User: The target is the NfeD-like C-terminal domain-containing protein from Gammaproteobacteria.

Target sequence: MLFRIIELTQGNLNNNHLYLSSIIDLFPADSIGGPNESELGAQLEIHCGIAEPILTDIAGDKKIFRKRSWVGDFFQSHSLSAGNRIIIEKTGINRYHIYPVRA

Starting nanobody, numbered sequentially: QVQLVESGGGLVQAGGSLRLSCAASGIVSSIDLEAWYRQDPGKQRALVARIFDDLPDYYDDSVKGRFTISRDNAKNTVHLQMNSLKPEDTAVYYCNALDVEEEEQYWGQGTQVTVSS

Predicted structure:
């Protein structure tokens, strides 16, 4: 299955983080880097609808996207709050679309 | 269960047009998302266009202005109008549907599009 659904928590919103541990099997193993920027994994192309696509790997210690500055903008641009759901979808080689479940 | 059947593929000269159709049958009432993907030989499927409800939601940059995704709700059918075709558009095209509530994904069998120079 090429998509996953995450239900957002207040912790996600407060910290501007997406926690990938429960859905890590959606991503290529080589995209999981080490804990530091000196150990980058393969770059993923993230399309979240707010700007140019983001290029990032996954930080292996916390299982989050290493680049995080866009996450807050994504939450704000879609007016997301705790309990809302988002879709993370594999849409091509190393390409992912992230977008809200619409009511 | 949902079944998807593509039609409308074929051989066409560069600059020509094709209209792909994806007919859905079965329990379709919870399907909100449909898409067209393409697959080149030896490569993974890549998203071409997506429709959310009745509104086009995404077009790949390589097809913007040439391809149009639309839905005919009376027939439970999604279309991809492909204009100004280029040899680079040659691929197998797959219809895809997501059922968000049931967390299910459905694929058609694929339809070949071949654009000759």
């Amino acid at each position: 299955m090429l998509f996953r659904i995450i239900e957002l928590t207040q912790g996600n919103l407060n910290n501007n983080h997406l926690y990938l541990s429960s859905i890590i099997d959606l991503f290529p193993a080589d995209s999981i880097g080490g804990p530091n920027e000196s150990e980058l994994g393969a770059q993923l192309e993230i399309h979240c609808g707010i700007a140019e696509p983001i290029l990032t790997d996954i930080a292996g210690d916390k299982k989050i996207f290493r680049k995080r500055s866009w996450v807050g903008d994504f939450f704000q641009s879609h007016s997301l709050s705790a309990g809302n759901r988002i879709i993370i979808e594999k849409t091509g080689i190393n390409r992912y679309h992230i977008y809200p479940v619409r009511a | 269960q949902v079944q998807l059947v593509e039609s409308g593929g074929g051989l066409v000269q560069a600059g020509g047009s094709l209209r792909l159709s994806c007919a859905a049958s079965g329990i379709v009432s919870s399907i909100d998302l449909e898409a067209w993907y393409r697959q080149d030989p030896g490569k993974q499927r890549a998203l071409v266009a997506r429709i959310f409800d009745d509104l086009p939601d995404y077009y790949d940059d390589s097809v913007k202005g040439r391809f149009t995704i639309s839905r005919d709700n009376a027939k439970n059918t999604v279309h991809l109008q492909m204009n100004s075709l280029k040899p680079e558009d040659t691929a197998v095209y797959y219809c895809n549907a997501l059922d968000v509530e049931e967390e299910e994904q459905y694929w058609g069998q694929g339809t070949q599009v071949t654009v000759s120079s």

Every effect on binding discussed here, like every structure, is computed rather than measured.

What does L98→K do in the binder's CDR3?

Reply: Predicted affinity falls sharply. L98 rests against the target's F3, and with lysine the binder cannot be placed reliably. A charge probably suits this hydrophobic contact poorly.

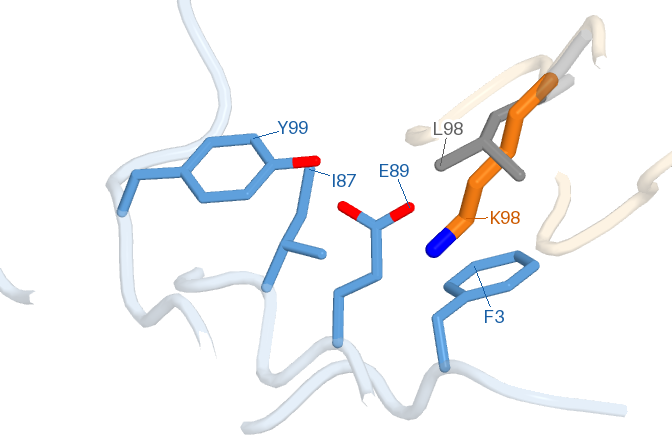
L98→K overlaid on the earlier pose near target F3, with the old side chain gray, the new one orange and target residues blue. These views use one predicted model apiece and draw its polar contacts as dashes; the description keeps to bonds found in a majority of the models.

User: And D57→N in CDR2?

Reply: Predicted affinity is essentially unchanged, so the starting design remains the incumbent. D57's salt bridge to target R102 disappears, while binder D53 moves against that arginine. The bridge appears dispensable.

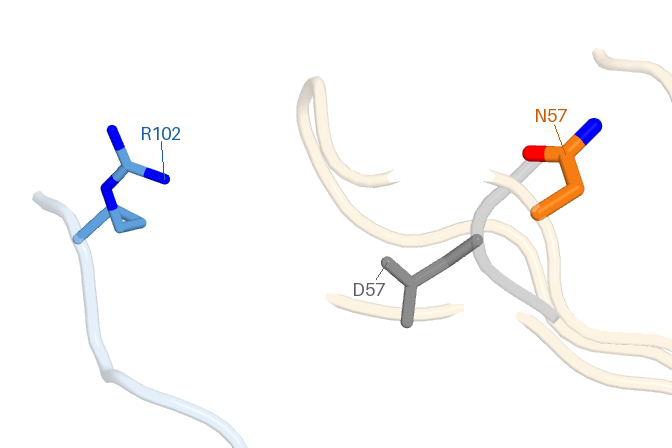
D57→N beside target R102.

User: What about L98→R?

Reply: It underperforms badly in silico. Leucine's contact with target F3 gives way to an uncertain binding mode, again suggesting that positive charge is unwelcome here.

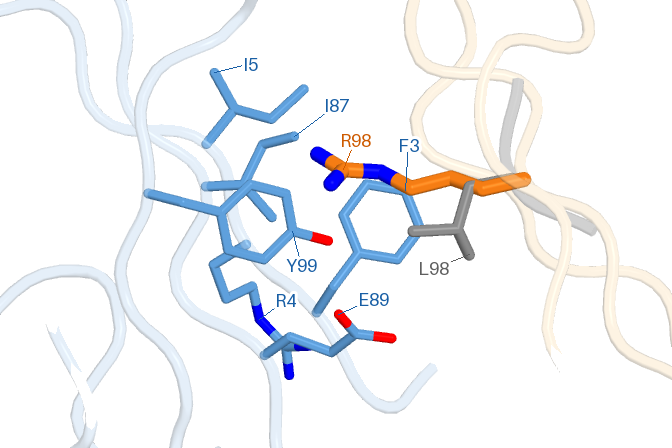
L98→R overlaid on the earlier pose near target F3, I87 and E89.

User: How does L98→N/E103→L fare in CDR3?

Reply: The modelled interface deteriorates severely. The original residues touch target F3 and I5, respectively, and the mutant has no dependable pose. Losing L98 is a plausible cause, though neither mutation is isolated.

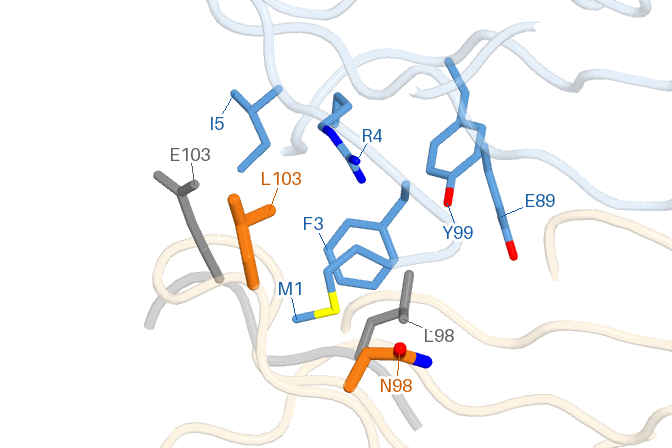
L98→N/E103→L near target F3 and I5.

User: And D57→Y/Y58→Q in CDR2?

Reply: Predicted affinity is lower. Position 57 trades its salt bridge with target R102 for packing against target Y99. Q58 still meets target H97, but binder R50 loses its hydrogen bond to that histidine. Either mutation could be responsible.

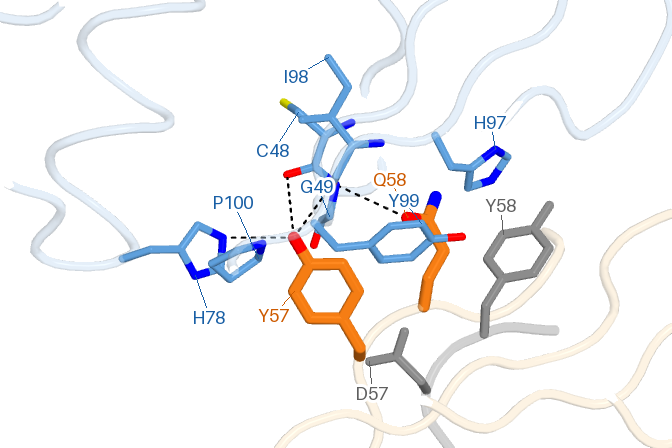
D57→Y/Y58→Q near target H97 and Y99.

User: What happens with V100→M in CDR3?

Reply: Predicted affinity falls. Methionine keeps valine's contact with target V101 and also reaches target I87, but binder R50's hydrogen bond to target H97 goes. The longer side chain may shift the fit.

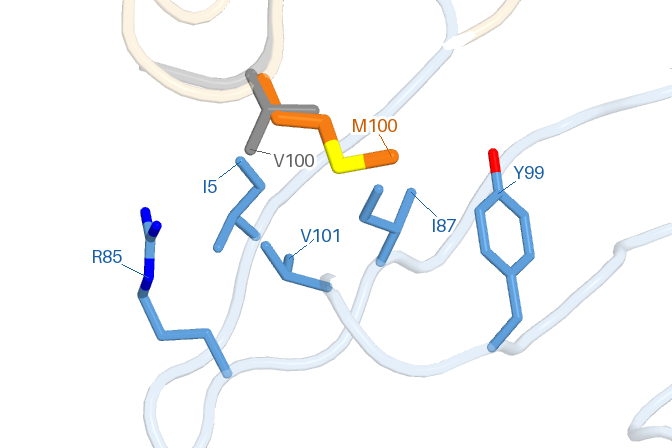
V100→M near target I87 and V101.

User: What about E101→V/Q105→N, also in CDR3?

Reply: The mutant underperforms in silico. Valine cannot maintain E101's salt bridge to target R85. Asparagine still touches target F3 but lacks Q105's hydrogen bond to the target's L2 backbone. Both losses could matter.

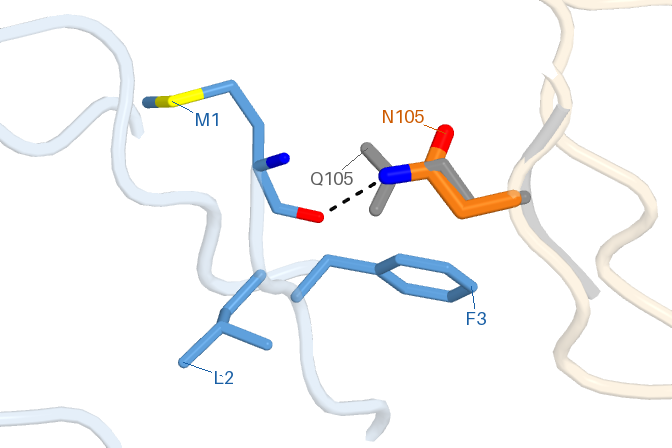
Q105→N beside target M1, L2 and F3.

User: And D99→E/Q105→N?

Reply: The modelled interface deteriorates. Binder residue 99 only grazes target F3 in either form, while N105 lies against target L2 without the backbone hydrogen bond. Both mutants containing N105 lose that bond, suggesting that glutamine's extra reach is useful.

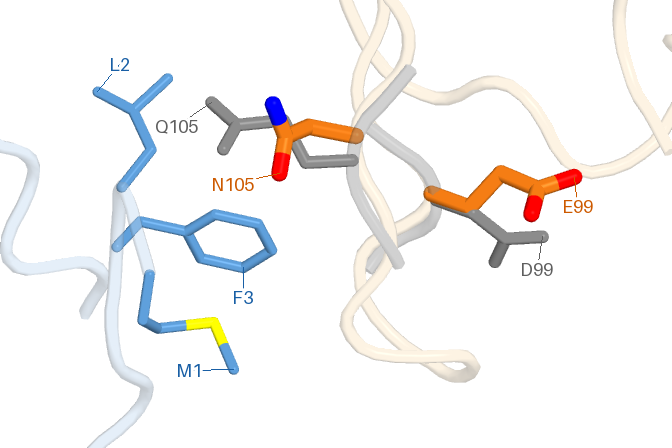
D99→E/Q105→N near target M1, L2 and F3.

User: How does L33→W/R50→I do, across CDR1 and CDR2?

Reply: Predicted affinity is far lower. Tryptophan keeps leucine's contact with target Y99 and adds target E89, but isoleucine forfeits R50's salt bridge to E89 and hydrogen bond to target H97. Framework residues Y37 and L47 also lose their hydrogen bonds to target E89 and T91. Added bulk, lost charge or both may disturb this region.

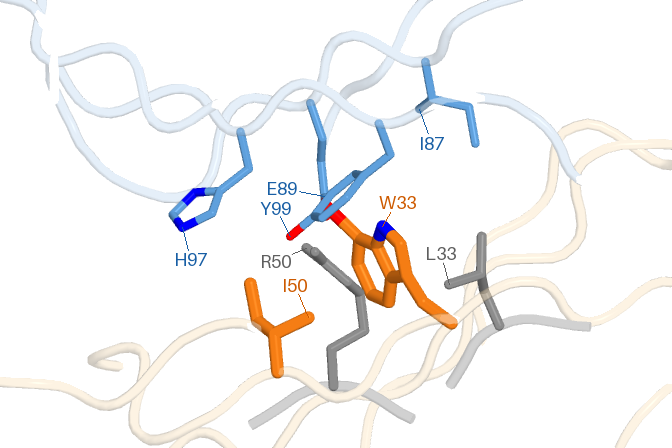
L33→W/R50→I near target E89, H97 and Y99.

User: What does Y58→T do in CDR2?

Reply: Predicted affinity rises, and this mutant becomes the incumbent. Tyrosine leans on target H97, whereas threonine hardly reaches it. Binder L33 now meets target F3, and binder Y37 gains contact with target L2 and a hydrogen bond to the target's K90 backbone. The smaller residue may let the binder settle differently, even though D57's bridge to target R102 is lost.

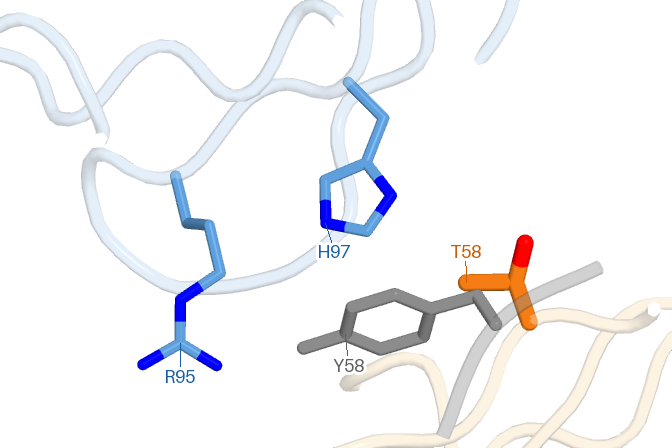
Y58→T beside target R95 and H97.

User: And D54→G, in the same loop?

Reply: It outperforms the incumbent in silico and is carried forward with T58. D54's salt bridge to target R102 goes, and neighbouring binder L55 settles against that arginine. Glycine's flexibility may let the loop adopt a better fit.

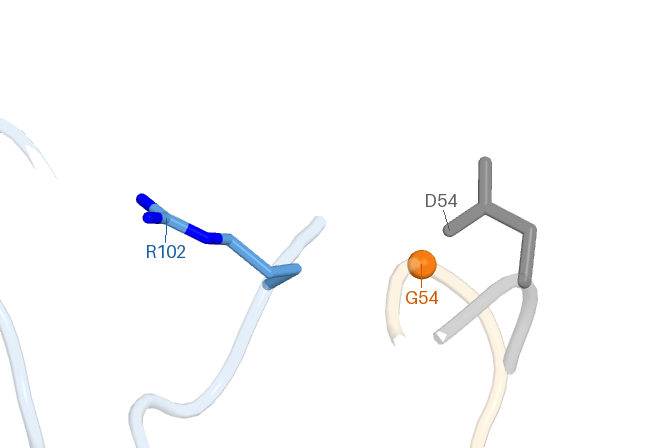
D54→G beside target R102.

User: What about Q105→M in CDR3?

Reply: Predicted affinity falls steeply. Q105 touches target M1 and F3 and hydrogen-bonds to the target's L2 backbone. Methionine contacts L2 and F3, but its side chain cannot supply that bond. Together with the asparagine mutants, this suggests that both polarity and length matter.

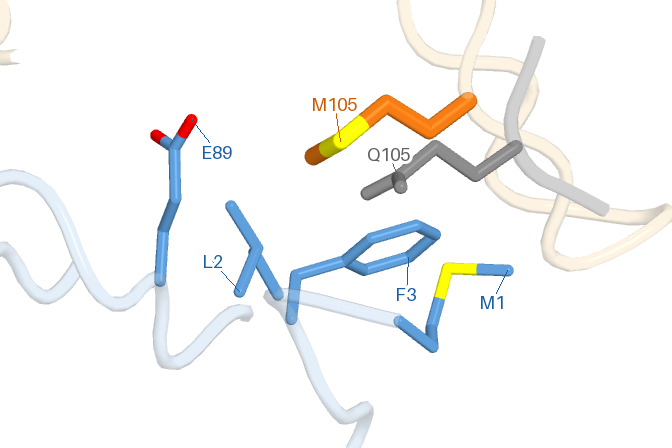
Q105→M near target M1, L2 and F3.

User: How does L98→K fare on the current incumbent?

Reply: It again underperforms by a wide margin in silico. Without leucine against target F3, no reliable pose emerges, so the CDR2 mutations do not make lysine tolerable.

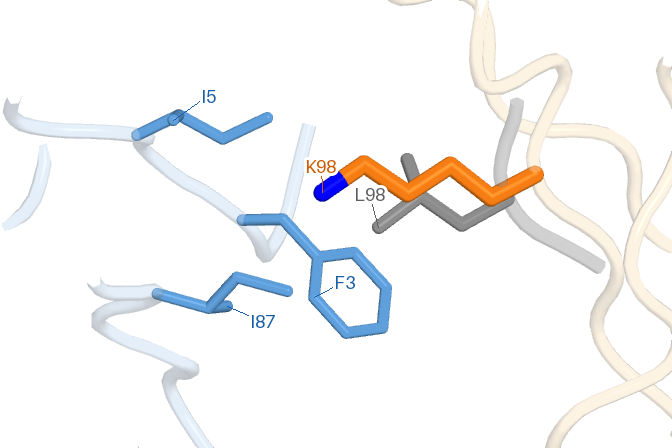
L98→K overlaid on the earlier pose near target F3, I5 and I87.

User: And the reversion T58→Y?

Reply: Predicted affinity is lower. The ring returns to target H97, while binder L33 leaves target F3 and binder Y37 loses target L2 and K90. Those are the contacts gained with threonine, supporting the idea that a small residue allows better seating.

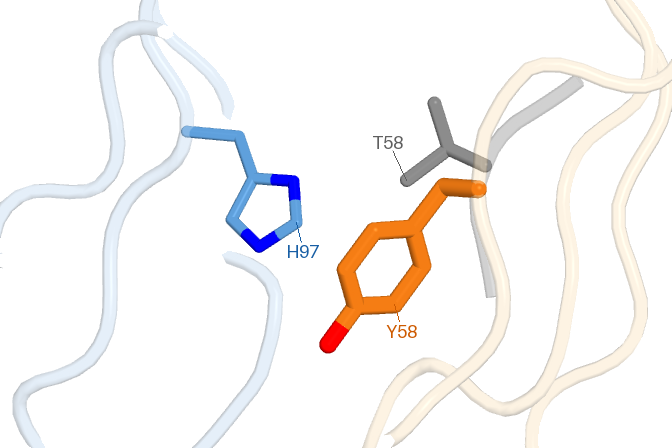
T58→Y beside target H97.

User: What does D32→Y do in CDR1?

Reply: The modelled interface deteriorates greatly. Aspartate has no stable partner, whereas tyrosine meets target I87 and hydrogen-bonds to the target's R102 backbone. However, binder L33 shifts from target F3 to I87, and binder Y37 loses target L2 and K90. The ring may be crowding its surroundings.

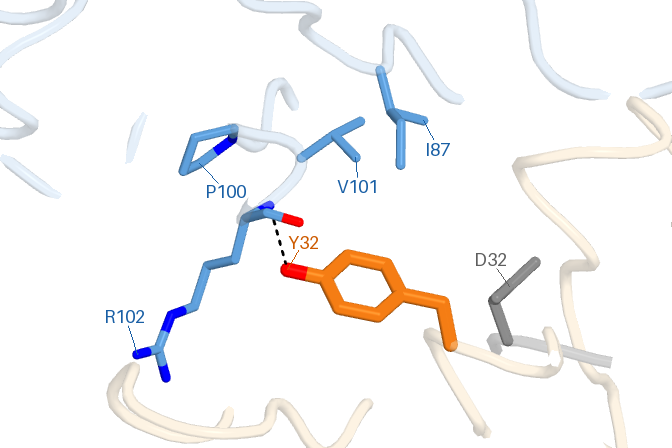
D32→Y near target I87, P100, V101 and R102.

User: And R50→Q/L55→M in CDR2?

Reply: Predicted affinity is much lower, and the pose becomes uncertain. In the incumbent, R50 forms a salt bridge with target E89 and hydrogen-bonds to target H97 and Y99, while L55 lies against target Y99, P100 and R102. Losing the charge is a likely cause, but the methionine may contribute.

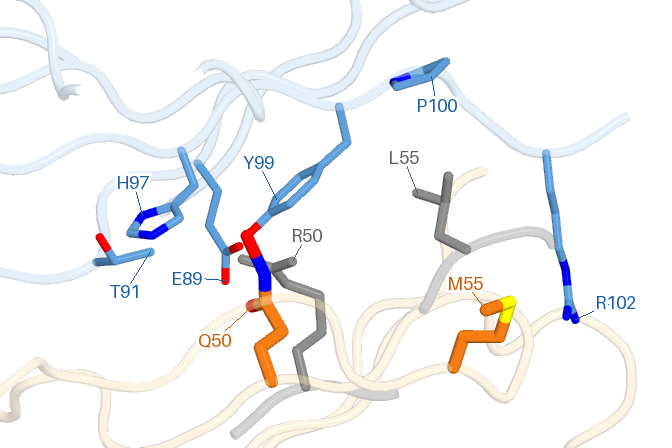
R50→Q/L55→M near target E89, H97, Y99 and R102.

User: What about R50→H alone?

Reply: Predicted affinity falls heavily. Histidine still touches target H97 and Y99, but arginine's hydrogen bonds and salt bridge to target E89 are gone. Shorter and mostly neutral, it probably cannot serve that acidic residue.

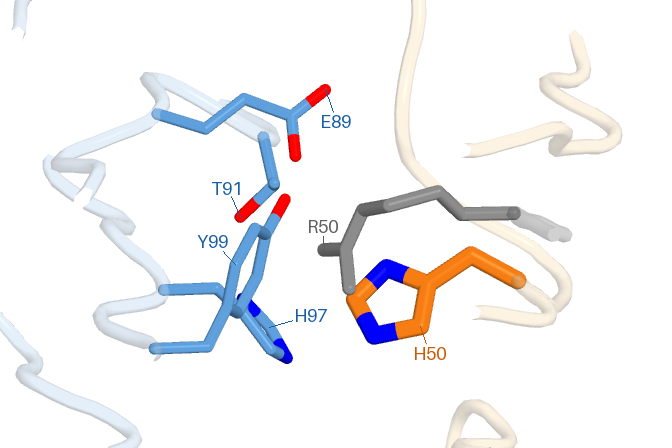
R50→H near target E89, H97 and Y99.

User: How does T58→Y/E104→R do?

Reply: It underperforms in silico. CDR3 residue 104 stays peripheral, brushing target F3 instead of M1. Y58 returns to target H97, with the same contacts lost as for T58→Y alone, so the tyrosine could account for the result.

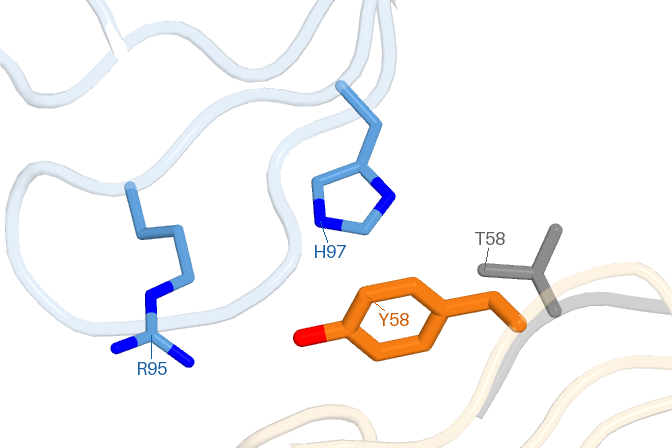
T58→Y beside target R95 and H97.

User: And D32→Y/L33→G in CDR1?

Reply: The modelled interface improves, making this the incumbent. Glycine gives up L33's contacts with target F3 and Y99. Unlike the unpartnered aspartate, Y32 lies against target I87 and V101 and hydrogen-bonds to the target's P100 and R102 backbone. Binder R50 loses its hydrogen bonds to target H97 and Y99 but keeps its salt bridge.

Since D32→Y alone lowers predicted affinity sharply, removing the neighbouring leucine probably makes room for the ring. L33→G alone is untested.

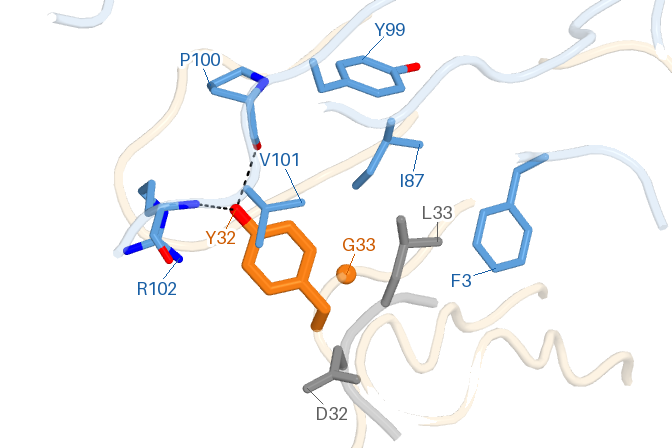
D32→Y/L33→G near target I87, P100, V101 and R102.

User: Which design is best overall?

Reply: The one carrying D32→Y/L33→G/D54→G/Y58→T, with a confidently modelled interface and far higher predicted affinity than the start.

Final sequence: QVQLVESGGGLVQAGGSLRLSCAASGIVSSIYGEAWYRQDPGKQRALVARIFDGLPDTYDDSVKGRFTISRDNAKNTVHLQMNSLKPEDTAVYYCNALDVEEEEQYWGQGTQVTVSS

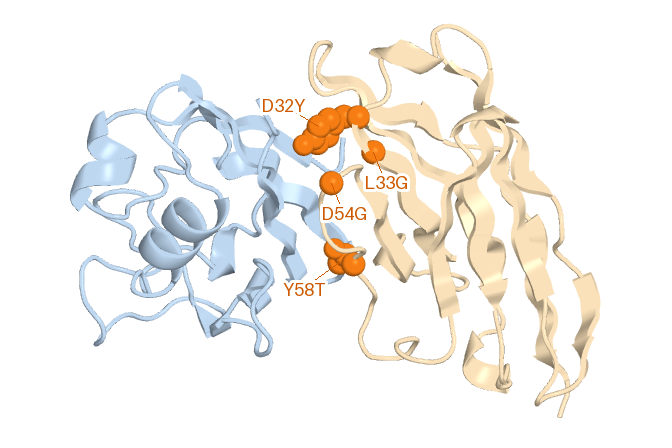
The final complex, with the target pale blue, the binder pale orange and side chains that differ from the start as orange spheres.

User: What does this target want from a binder?

Reply: The predictions favor a hydrophobic leucine at binder position 98 against target F3, a long, positive arginine at 50 for target E89, and glutamine at 105 to hydrogen-bond with the target's L2 backbone. Compact valine is preferred to methionine at 100, beside target I5, I87 and V101.

The best design also retains binder salt bridges from D60 to target R95 and from E101 to target R85, plus framework hydrogen bonds from Y37 to target E89 and from L47 to the target's T91 backbone, though none is tested in isolation.

Elsewhere, the predictions favor making room, with threonine at 58, glycine at 54, and tyrosine at 32 when paired with glycine at 33. They argue against positive charge at 98, replacing R50 or Q105, tyrosine at 58, and Y32 beside L33. Salt bridges to target R102 appear expendable, and extra contacts seem to help only when the surrounding interface can accommodate them.